Q: The target is an ATP/GTP-binding protein from Actinomycetes, possibly a single domain of it: MALTPAQAAEQAVSFLPLRGPEIGVAPSTDGQGLVGLPVWLWTEVTPETWGPLEQTTAVTGIAVTVRAEATSITWELGDGTVITCNGPGTPYDASYGNAESPDCGHRYTKSSRSQADGVYTVTGTTHWNVVWQIVGTAETGVIATTAQSETQIRIDELQVVSQ

The starting nanobody, numbered sequentially along its chain: QVQLQESGGGLVQTGGSLRLSCKASGRTFSIIFVAWSRQAPGKQREFVASIRWSGGRTYYSGSVKGRFTVSRDNAKETVYLQMNDLKPEDSAVYYCAALVKGGSVGDVDSYDYWGRGTQVTVSS

Co-folded model of the target and the binder:
Amino acid sequence: MALTPAQAAEQAVSFLPLRGPEIGVAPSTDGQGLVGLPVWLWTEVTPETWGPLEQTTAVTGIAVTVRAEATSITWELGDGTVITCNGPGTPYDASYGNAESPDCGHRYTKSSRSQADGVYTVTGTTHWNVVWQIVGTAETGVIATTAQSETQIRIDELQVVSQ
Amino acid sequence: QVQLQESGGGLVQTGGSLRLSCKASGRTFSIIFVAWSRQAPGKQREFVASIRWSGGRTYYSGSVKGRFTVSRDNAKETVYLQMNDLKPEDSAVYYCAALVKGGSVGDVDSYDYWGRGTQVTVSS
């Protein structure tokens, strides 16, 4: 049975190796996140984590070109906070010290000690937009899809001095 | 736009159980979390429980933890609230809400779309 162009496109999209973020969460140089200090969120940028990723594949004799690009990452921060960042974030570097991320960050208000295993689970969901076209025709469309990754961060409290 | 419709409310005896359903429709791909909240007469609307739309992660208020369970059926695009060991103080209008723009999953003010509510009444 012949597939419709849209069905062929869905199969072509399913062959793309789209991933969730390759999660960066920092500061990480000393292994500690601290209550009240900025945390930076980002993904390493590759075709599979942020795109662009483009393939032409044949589905039942139909050649489909697909081009995937990420549009945003929704971050679940483990403390009940959810944020959406419209870019891949900026990788943290130790030269930034305690600066806030310029584009994708968070501040924890409670330590992770009461959480399972003493850590927050940080989940990033990448939102992918895939444009498809049937080769040799004007038939095209868009498919939205997602991919997730997780990591863990420990957030500790310092001994408090009045500020 | 997201639409939400609750069902399953009713009258139940103290110690009894009830299951609420929340059917989502519209742009459901945009939903990050679905929450249950409740409002008793003369009280503020309070958070009850939430679940990640894609599954797995849940949050509960302290007053219902251990008695209520939130779950999701992917195929039906429906979120459930199983309420066990019900008490008269659980009587309220229960609302389903969808978080789309981000915020705190335990803060009712973060939720963007709301259903019409379903009444739960627990009798002695």

A: Everything said here about structures and binding comes from computed predictions, not measurements.

Q: Is F33Y, in the binder's CDR1, predicted to favour binding or disfavour it?

A: Favour it. The starting design has no reliable placement on the target, whereas Y33 hydrogen-bonds to target E76 and rests against target V82. Tyrosine keeps phenylalanine's ring and adds a hydroxyl, which plausibly suits a spot where an acidic side chain lies beside a hydrophobic one. This variant becomes the current lead.

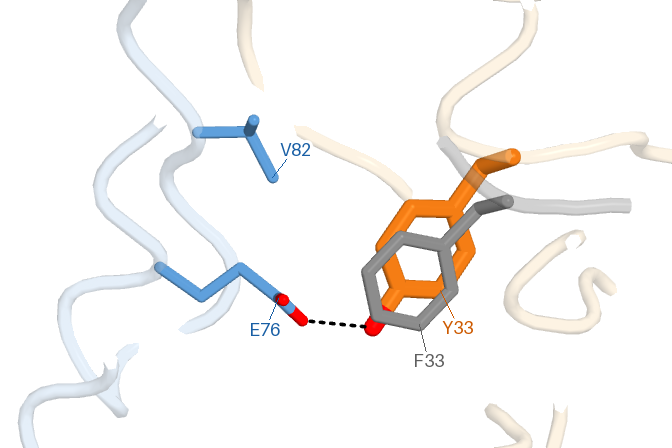
F33Y beside target E76 and V82, with the old side chain gray, the new one orange and target residues blue. Only one of the repeated predictions is pictured each time, with dashes for its possible hydrogen bonds; the description keeps to bonds found in a majority of the models.

Q: Is the binder expected to bind better with L99Y, in CDR3?

A: No, much worse. L99 only grazes target V82, and with tyrosine there the binder has no dependable pose. The larger, stiffer ring may not fit the space that leucine occupies.

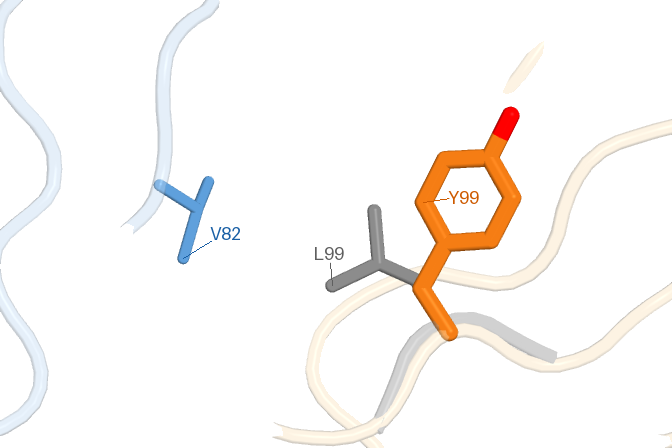
L99Y near target V82, laid onto the earlier design's pose.

Q: Does the G102I variant, also in CDR3, retain less predicted affinity than the current lead?

A: Yes, far less. G102 makes only glancing contact with target V82, and isoleucine leaves the binder's position uncertain. A bulky side chain that branches next to the backbone might hinder the shape this loop needs.

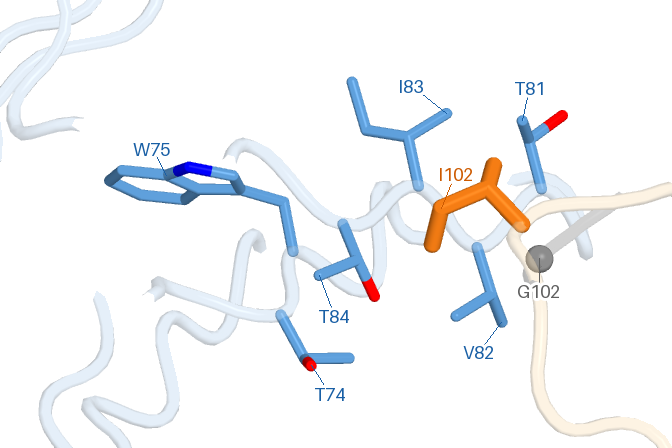
G102I laid onto the earlier pose, with target T74, W75 and T81 through T84.

Q: I need a binder at least as good as the current lead. Is I32S/Y33N/G103Y predicted to clear that bar?

A: No, it falls far short. In the lead, CDR1's I32 lies against target T74 and V82, Y33 engages E76 and V82, and CDR3's G103 forms a backbone-to-backbone hydrogen bond with V82. The variant has no trustworthy pose. Shrinking the CDR1 side chains could cost packing, and tyrosine could crowd the backbone pairing, but the effects cannot be separated.

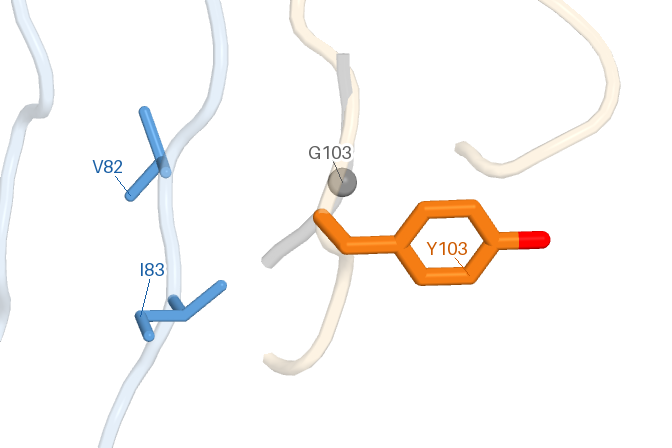
G103Y near target V82 and I83, laid onto the earlier pose.

Q: Does V105T, in CDR3, make this a weaker binder in the predictions?

A: Yes, weaker. V105 nestles against G80 in a target loop, and their backbones share a hydrogen bond. With threonine, the placement becomes unreliable. The side chains are similar in shape, so trading a methyl for a hydroxyl probably spoils a contact that prefers a nonpolar surface.

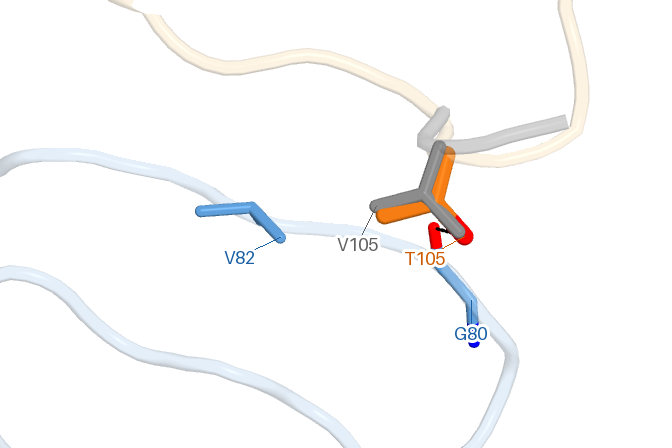
V105T beside target G80 and V82.

Q: Should G102K favour binding or disfavour it?

A: It is predicted to disfavour it strongly. Glycine's light touch on target V82 gives way to no settled arrangement. Lysine's length or positive charge may be unwelcome, though no contact shows which.

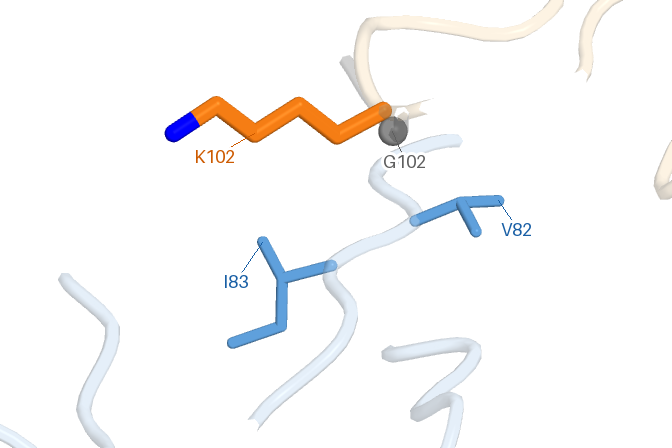
G102K near target V82 and I83.

Q: Does the modelled binder bind better with R52E/L99A/G103Y?

A: No, much worse. CDR2's R52 lies against target E76 and forms a salt bridge with it, while L99 and G103 meet target V82. The variant cannot be placed with confidence. Glutamate at 52 would set like charges together, a reasonable suspect, but either CDR3 swap could also be responsible.

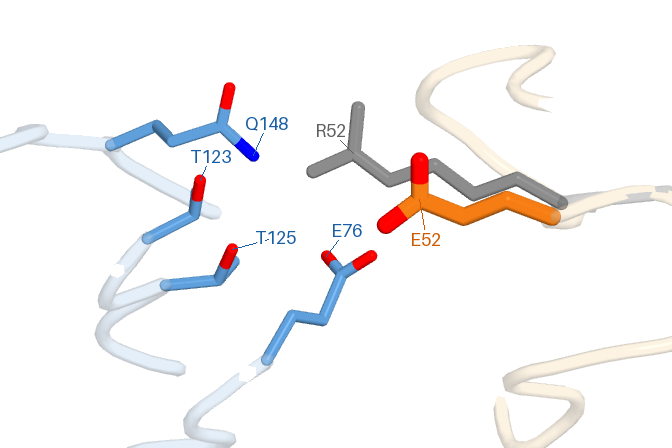
R52E laid onto the earlier pose, with target E76, T123, T125 and Q148.

Q: Does Y33L/L99K/G102D retain less computed affinity than the current lead?

A: Yes, far less, and no convincing pose remains. Leucine cannot reproduce Y33's hydrogen bond to target E76, and the other swaps put charges at positions that skim the hydrophobic target V82. Any of them could contribute.

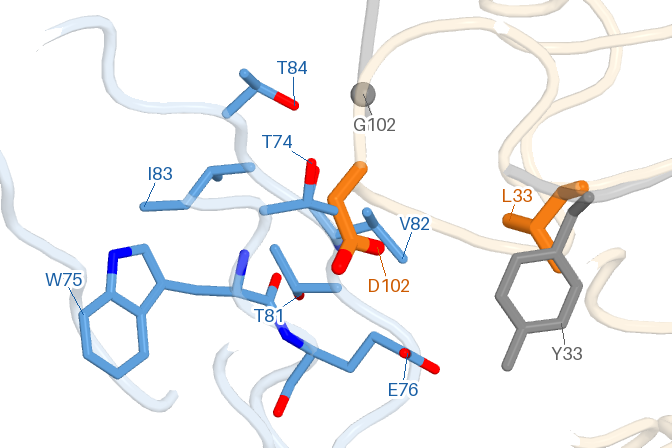
G102D and Y33L laid onto the earlier pose, with target residues including E76, V82, I83 and T84.

Q: Is R57P, in CDR2, expected at least to match the current lead?

A: No, it falls well short. Here R57 forms salt bridges with target E76 and E150 and a hydrogen bond to T123. With proline the pose is unresolved. Proline removes those side-chain interactions, but it also restricts the backbone and lacks an amide hydrogen, so a distorted CDR2 could be the cause.

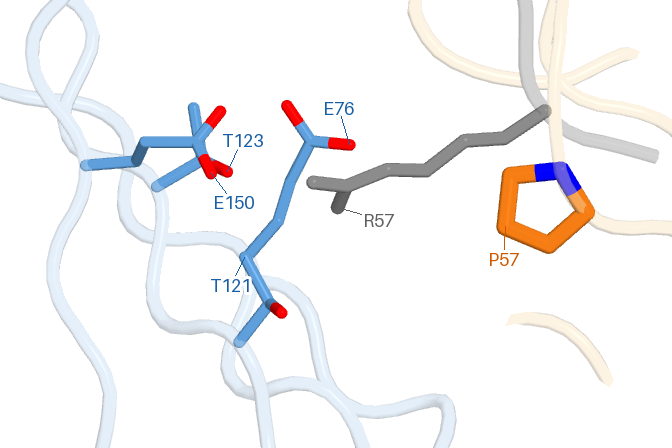
R57P with target E76, T121, T123 and E150.

Q: Is G102E predicted to make this a weaker binder?

A: No, a much stronger one. Where glycine only brushed target V82, glutamate lies against I83 and hydrogen-bonds to the backbone of T84. Its methylenes can cover a hydrophobic side chain while its carboxylate accepts a hydrogen bond, a combination that isoleucine and lysine lack and that may explain the gain.

CDR1 shifts too: I32 moves from target T74 to E76, and Y33 loses its contacts with E76 and V82. The current lead is now F33Y/G102E.

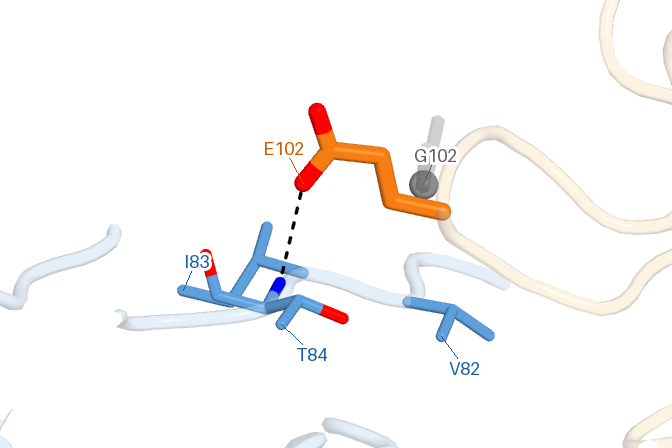
G102E beside target V82, I83 and T84.

Q: Do the predictions have E102T favouring binding or disfavouring it?

A: Disfavouring it, by a wide margin. Yet threonine keeps both the packing against target I83 and the hydrogen bond to T84's backbone, while binder I32 regains T74 and Y33 regains V82. The contacts do not explain the loss. Glutamate's charge or reach may matter beyond which residues it touches.

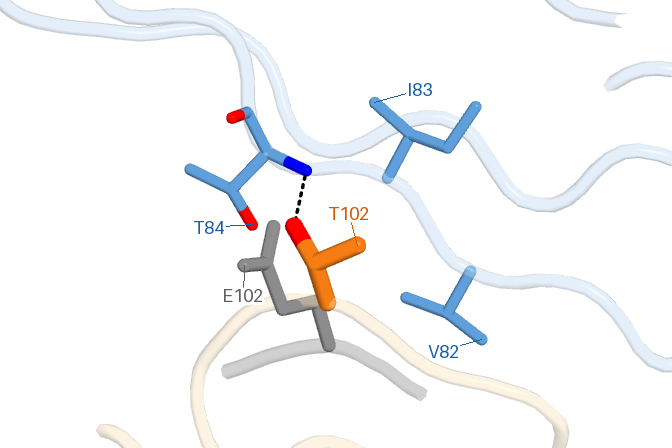
E102T beside target V82, I83 and T84.

Q: Is binding expected to be better with Y59W/K101N/S104Q?

A: Yes, better. In CDR2, W59 rests on target G80 as tyrosine did, with a broader ring. In CDR3, K101 had a backbone hydrogen bond to target T84, whereas N101 only skims V82 and T84. S104 hardly reached G80, but the longer Q104 lies against target T81 and hydrogen-bonds to it. Binder Y33 also engages E76 and V82 again.

Glutamine's new contacts are an appealing explanation, but no swap can be credited alone. All three join F33Y and G102E in the current lead.

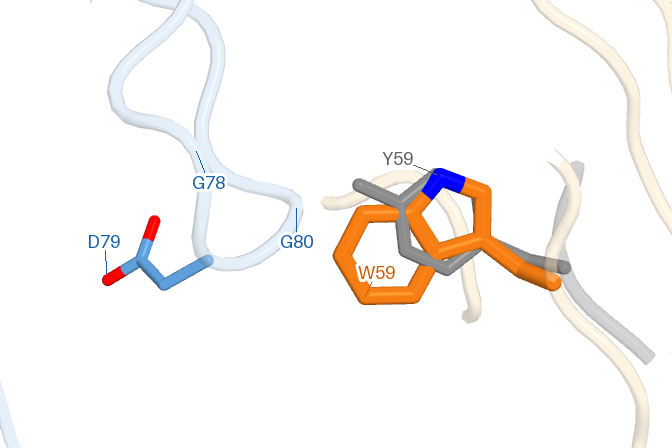
Y59W beside target G78, D79 and G80.

Q: Does R57A/E102D/G103A retain less predicted affinity than that lead?

A: Yes, far less, with no reliable pose. In this lead R57 only grazes target G78 and T121, so its side chain seems to have little to lose. Aspartate shortens the side chain that covers target I83, and alanine adds a methyl where G103 pairs with V82's backbone. The CDR3 swaps look the likelier causes, though neither is isolated.

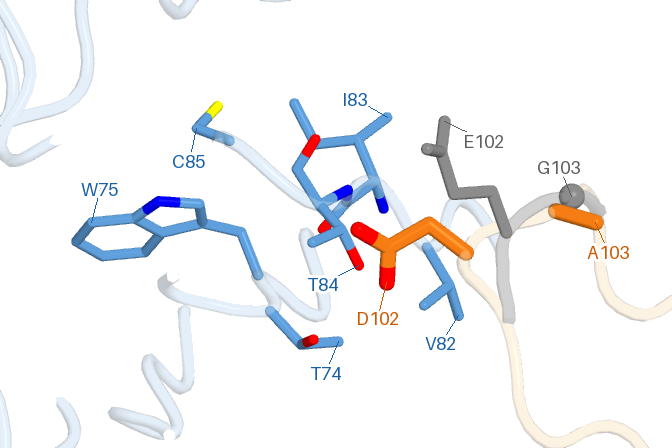
E102D and G103A laid onto the earlier pose, with target T74, W75 and V82 through C85.

Q: Does G103N alone meet the bar set by the current lead, as modelled?

A: No, it falls far short. G103's backbone hydrogen bond with target V82 gives way to an uncertain placement. Asparagine has the same backbone groups, so the likely trouble is that its side chain lacks room, or that the loop needs glycine's flexibility.

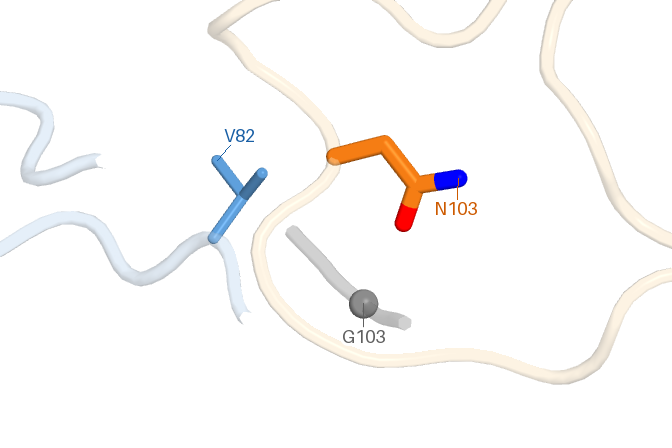
G103N near target V82, laid onto the earlier pose.

Q: Is N101K/E102G/Q104I expected to weaken the binder?

A: Yes, greatly. N101's faint contacts with target V82 and T84 give way to a lysine with no consistent partner. Returning to glycine at 102 trades the packing on I83 for a slight touch on V82. Isoleucine at 104 cannot make glutamine's hydrogen bond to T81 and only brushes G80 and T81.

Elsewhere, binder F29 picks up target A144, and I32 moves from E76 to T74, which apparently does not compensate. Losing E102 fits the earlier single swaps there, though the other changes may add to the drop.

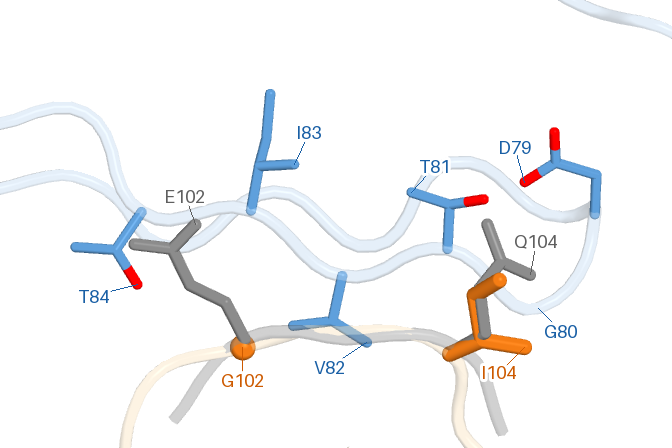
Q104I and E102G along target D79 through T84.

Q: Would I32S/L99A/G103D favour or disfavour predicted binding?

A: Strongly disfavour it. In the lead, I32 lies against target E76, L99 now sits against V82, and G103 pairs with V82's backbone. The variant finds no dependable pose. It trims hydrophobic side chains and replaces the glycine together, so the blame cannot be divided.

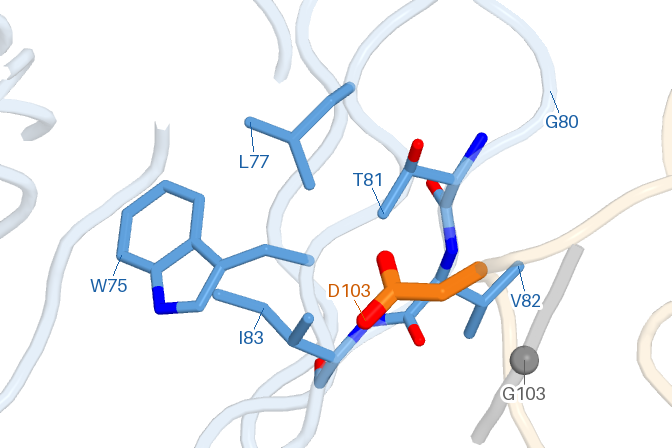
G103D laid onto the earlier pose, with target W75, L77 and G80 through I83.

Q: Is the binder predicted to bind better with R57D?

A: No, about the same, so the lead is unchanged. Arginine's marginal contacts with target G78 and T121 disappear, and aspartate finds no lasting partner. Binder Y33 also loses its contacts with E76 and V82, at no evident cost. This lead apparently does not need a positive charge at 57. The earlier proline result may reflect backbone strain, or salt bridges that mattered more in that design.

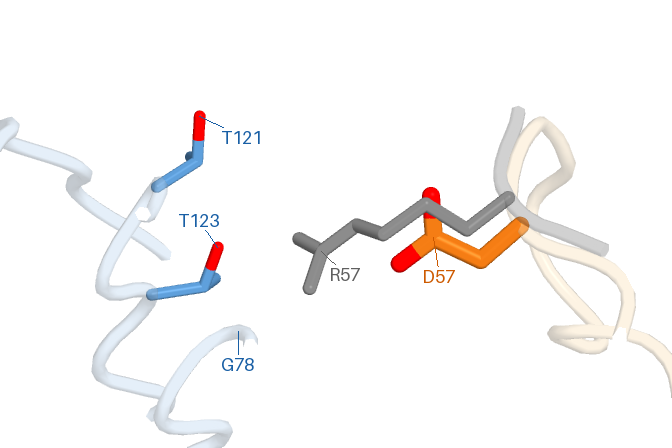
R57D near target G78, T121 and T123.

Q: Does G103M retain less computed affinity than the current lead?

A: Yes, far less. The backbone pairing with target V82 is again replaced by an unresolved pose. Both polar asparagine and nonpolar methionine are unfavourable on their own, which suggests that the difficulty is having a side chain here at all.

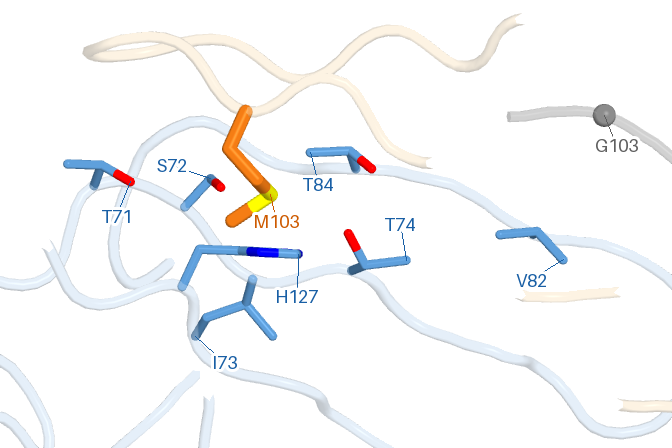
G103M laid onto the earlier pose, with target residues including I73, T74, V82 and T84.

Q: Which design comes out best overall?

A: The one carrying F33Y/Y59W/K101N/G102E/S104Q. It is predicted to bind far better than the start, with moderate confidence in its interface.

Its sequence: QVQLQESGGGLVQTGGSLRLSCKASGRTFSIIYVAWSRQAPGKQREFVASIRWSGGRTWYSGSVKGRFTVSRDNAKETVYLQMNDLKPEDSAVYYCAALVNEGQVGDVDSYDYWGRGTQVTVSS

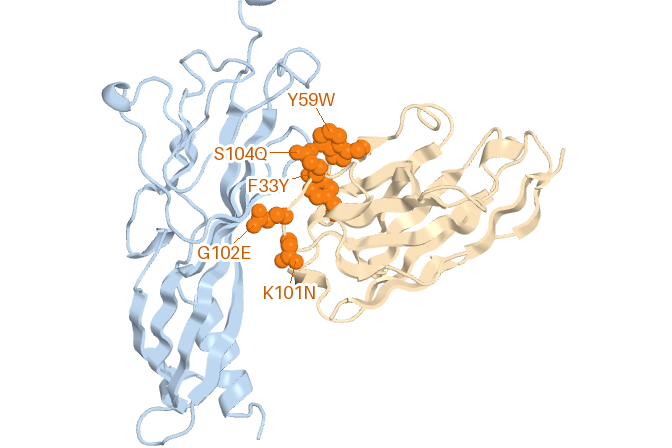
The whole final complex, with the target pale blue, the binder pale orange and side chains that differ from the start as orange spheres.

Q: What does this target want from a binder?

A: The predictions favour a CDR3 that runs along the target from loop residues G80 and T81 into the strand at V82 and I83. Binder G103 and V105 make the backbone hydrogen bonds, with glycine preferred at 103 and nonpolar valine over threonine at 105. Glutamate is the best residue tried at 102, against I83, and leucine suits 99, against V82. Glutamine at 104 bonds to T81 and tryptophan at 59 covers G80, although their benefit appears only jointly with K101N.

Target E76 is the other focus, met by binder R52's positive charge, I32's packing and Y33's hydroxyl. Tyrosine is favoured over phenylalanine at 33, though its contacts come and go. The support for R52 and I32 is less direct, since neither is changed alone.

The predictions argue against any side chain tried at 103, tyrosine at 99, proline at 57, and isoleucine, lysine or threonine at 102. They also warn against judging by contacts alone, since a variant can gain them and still fare much worse.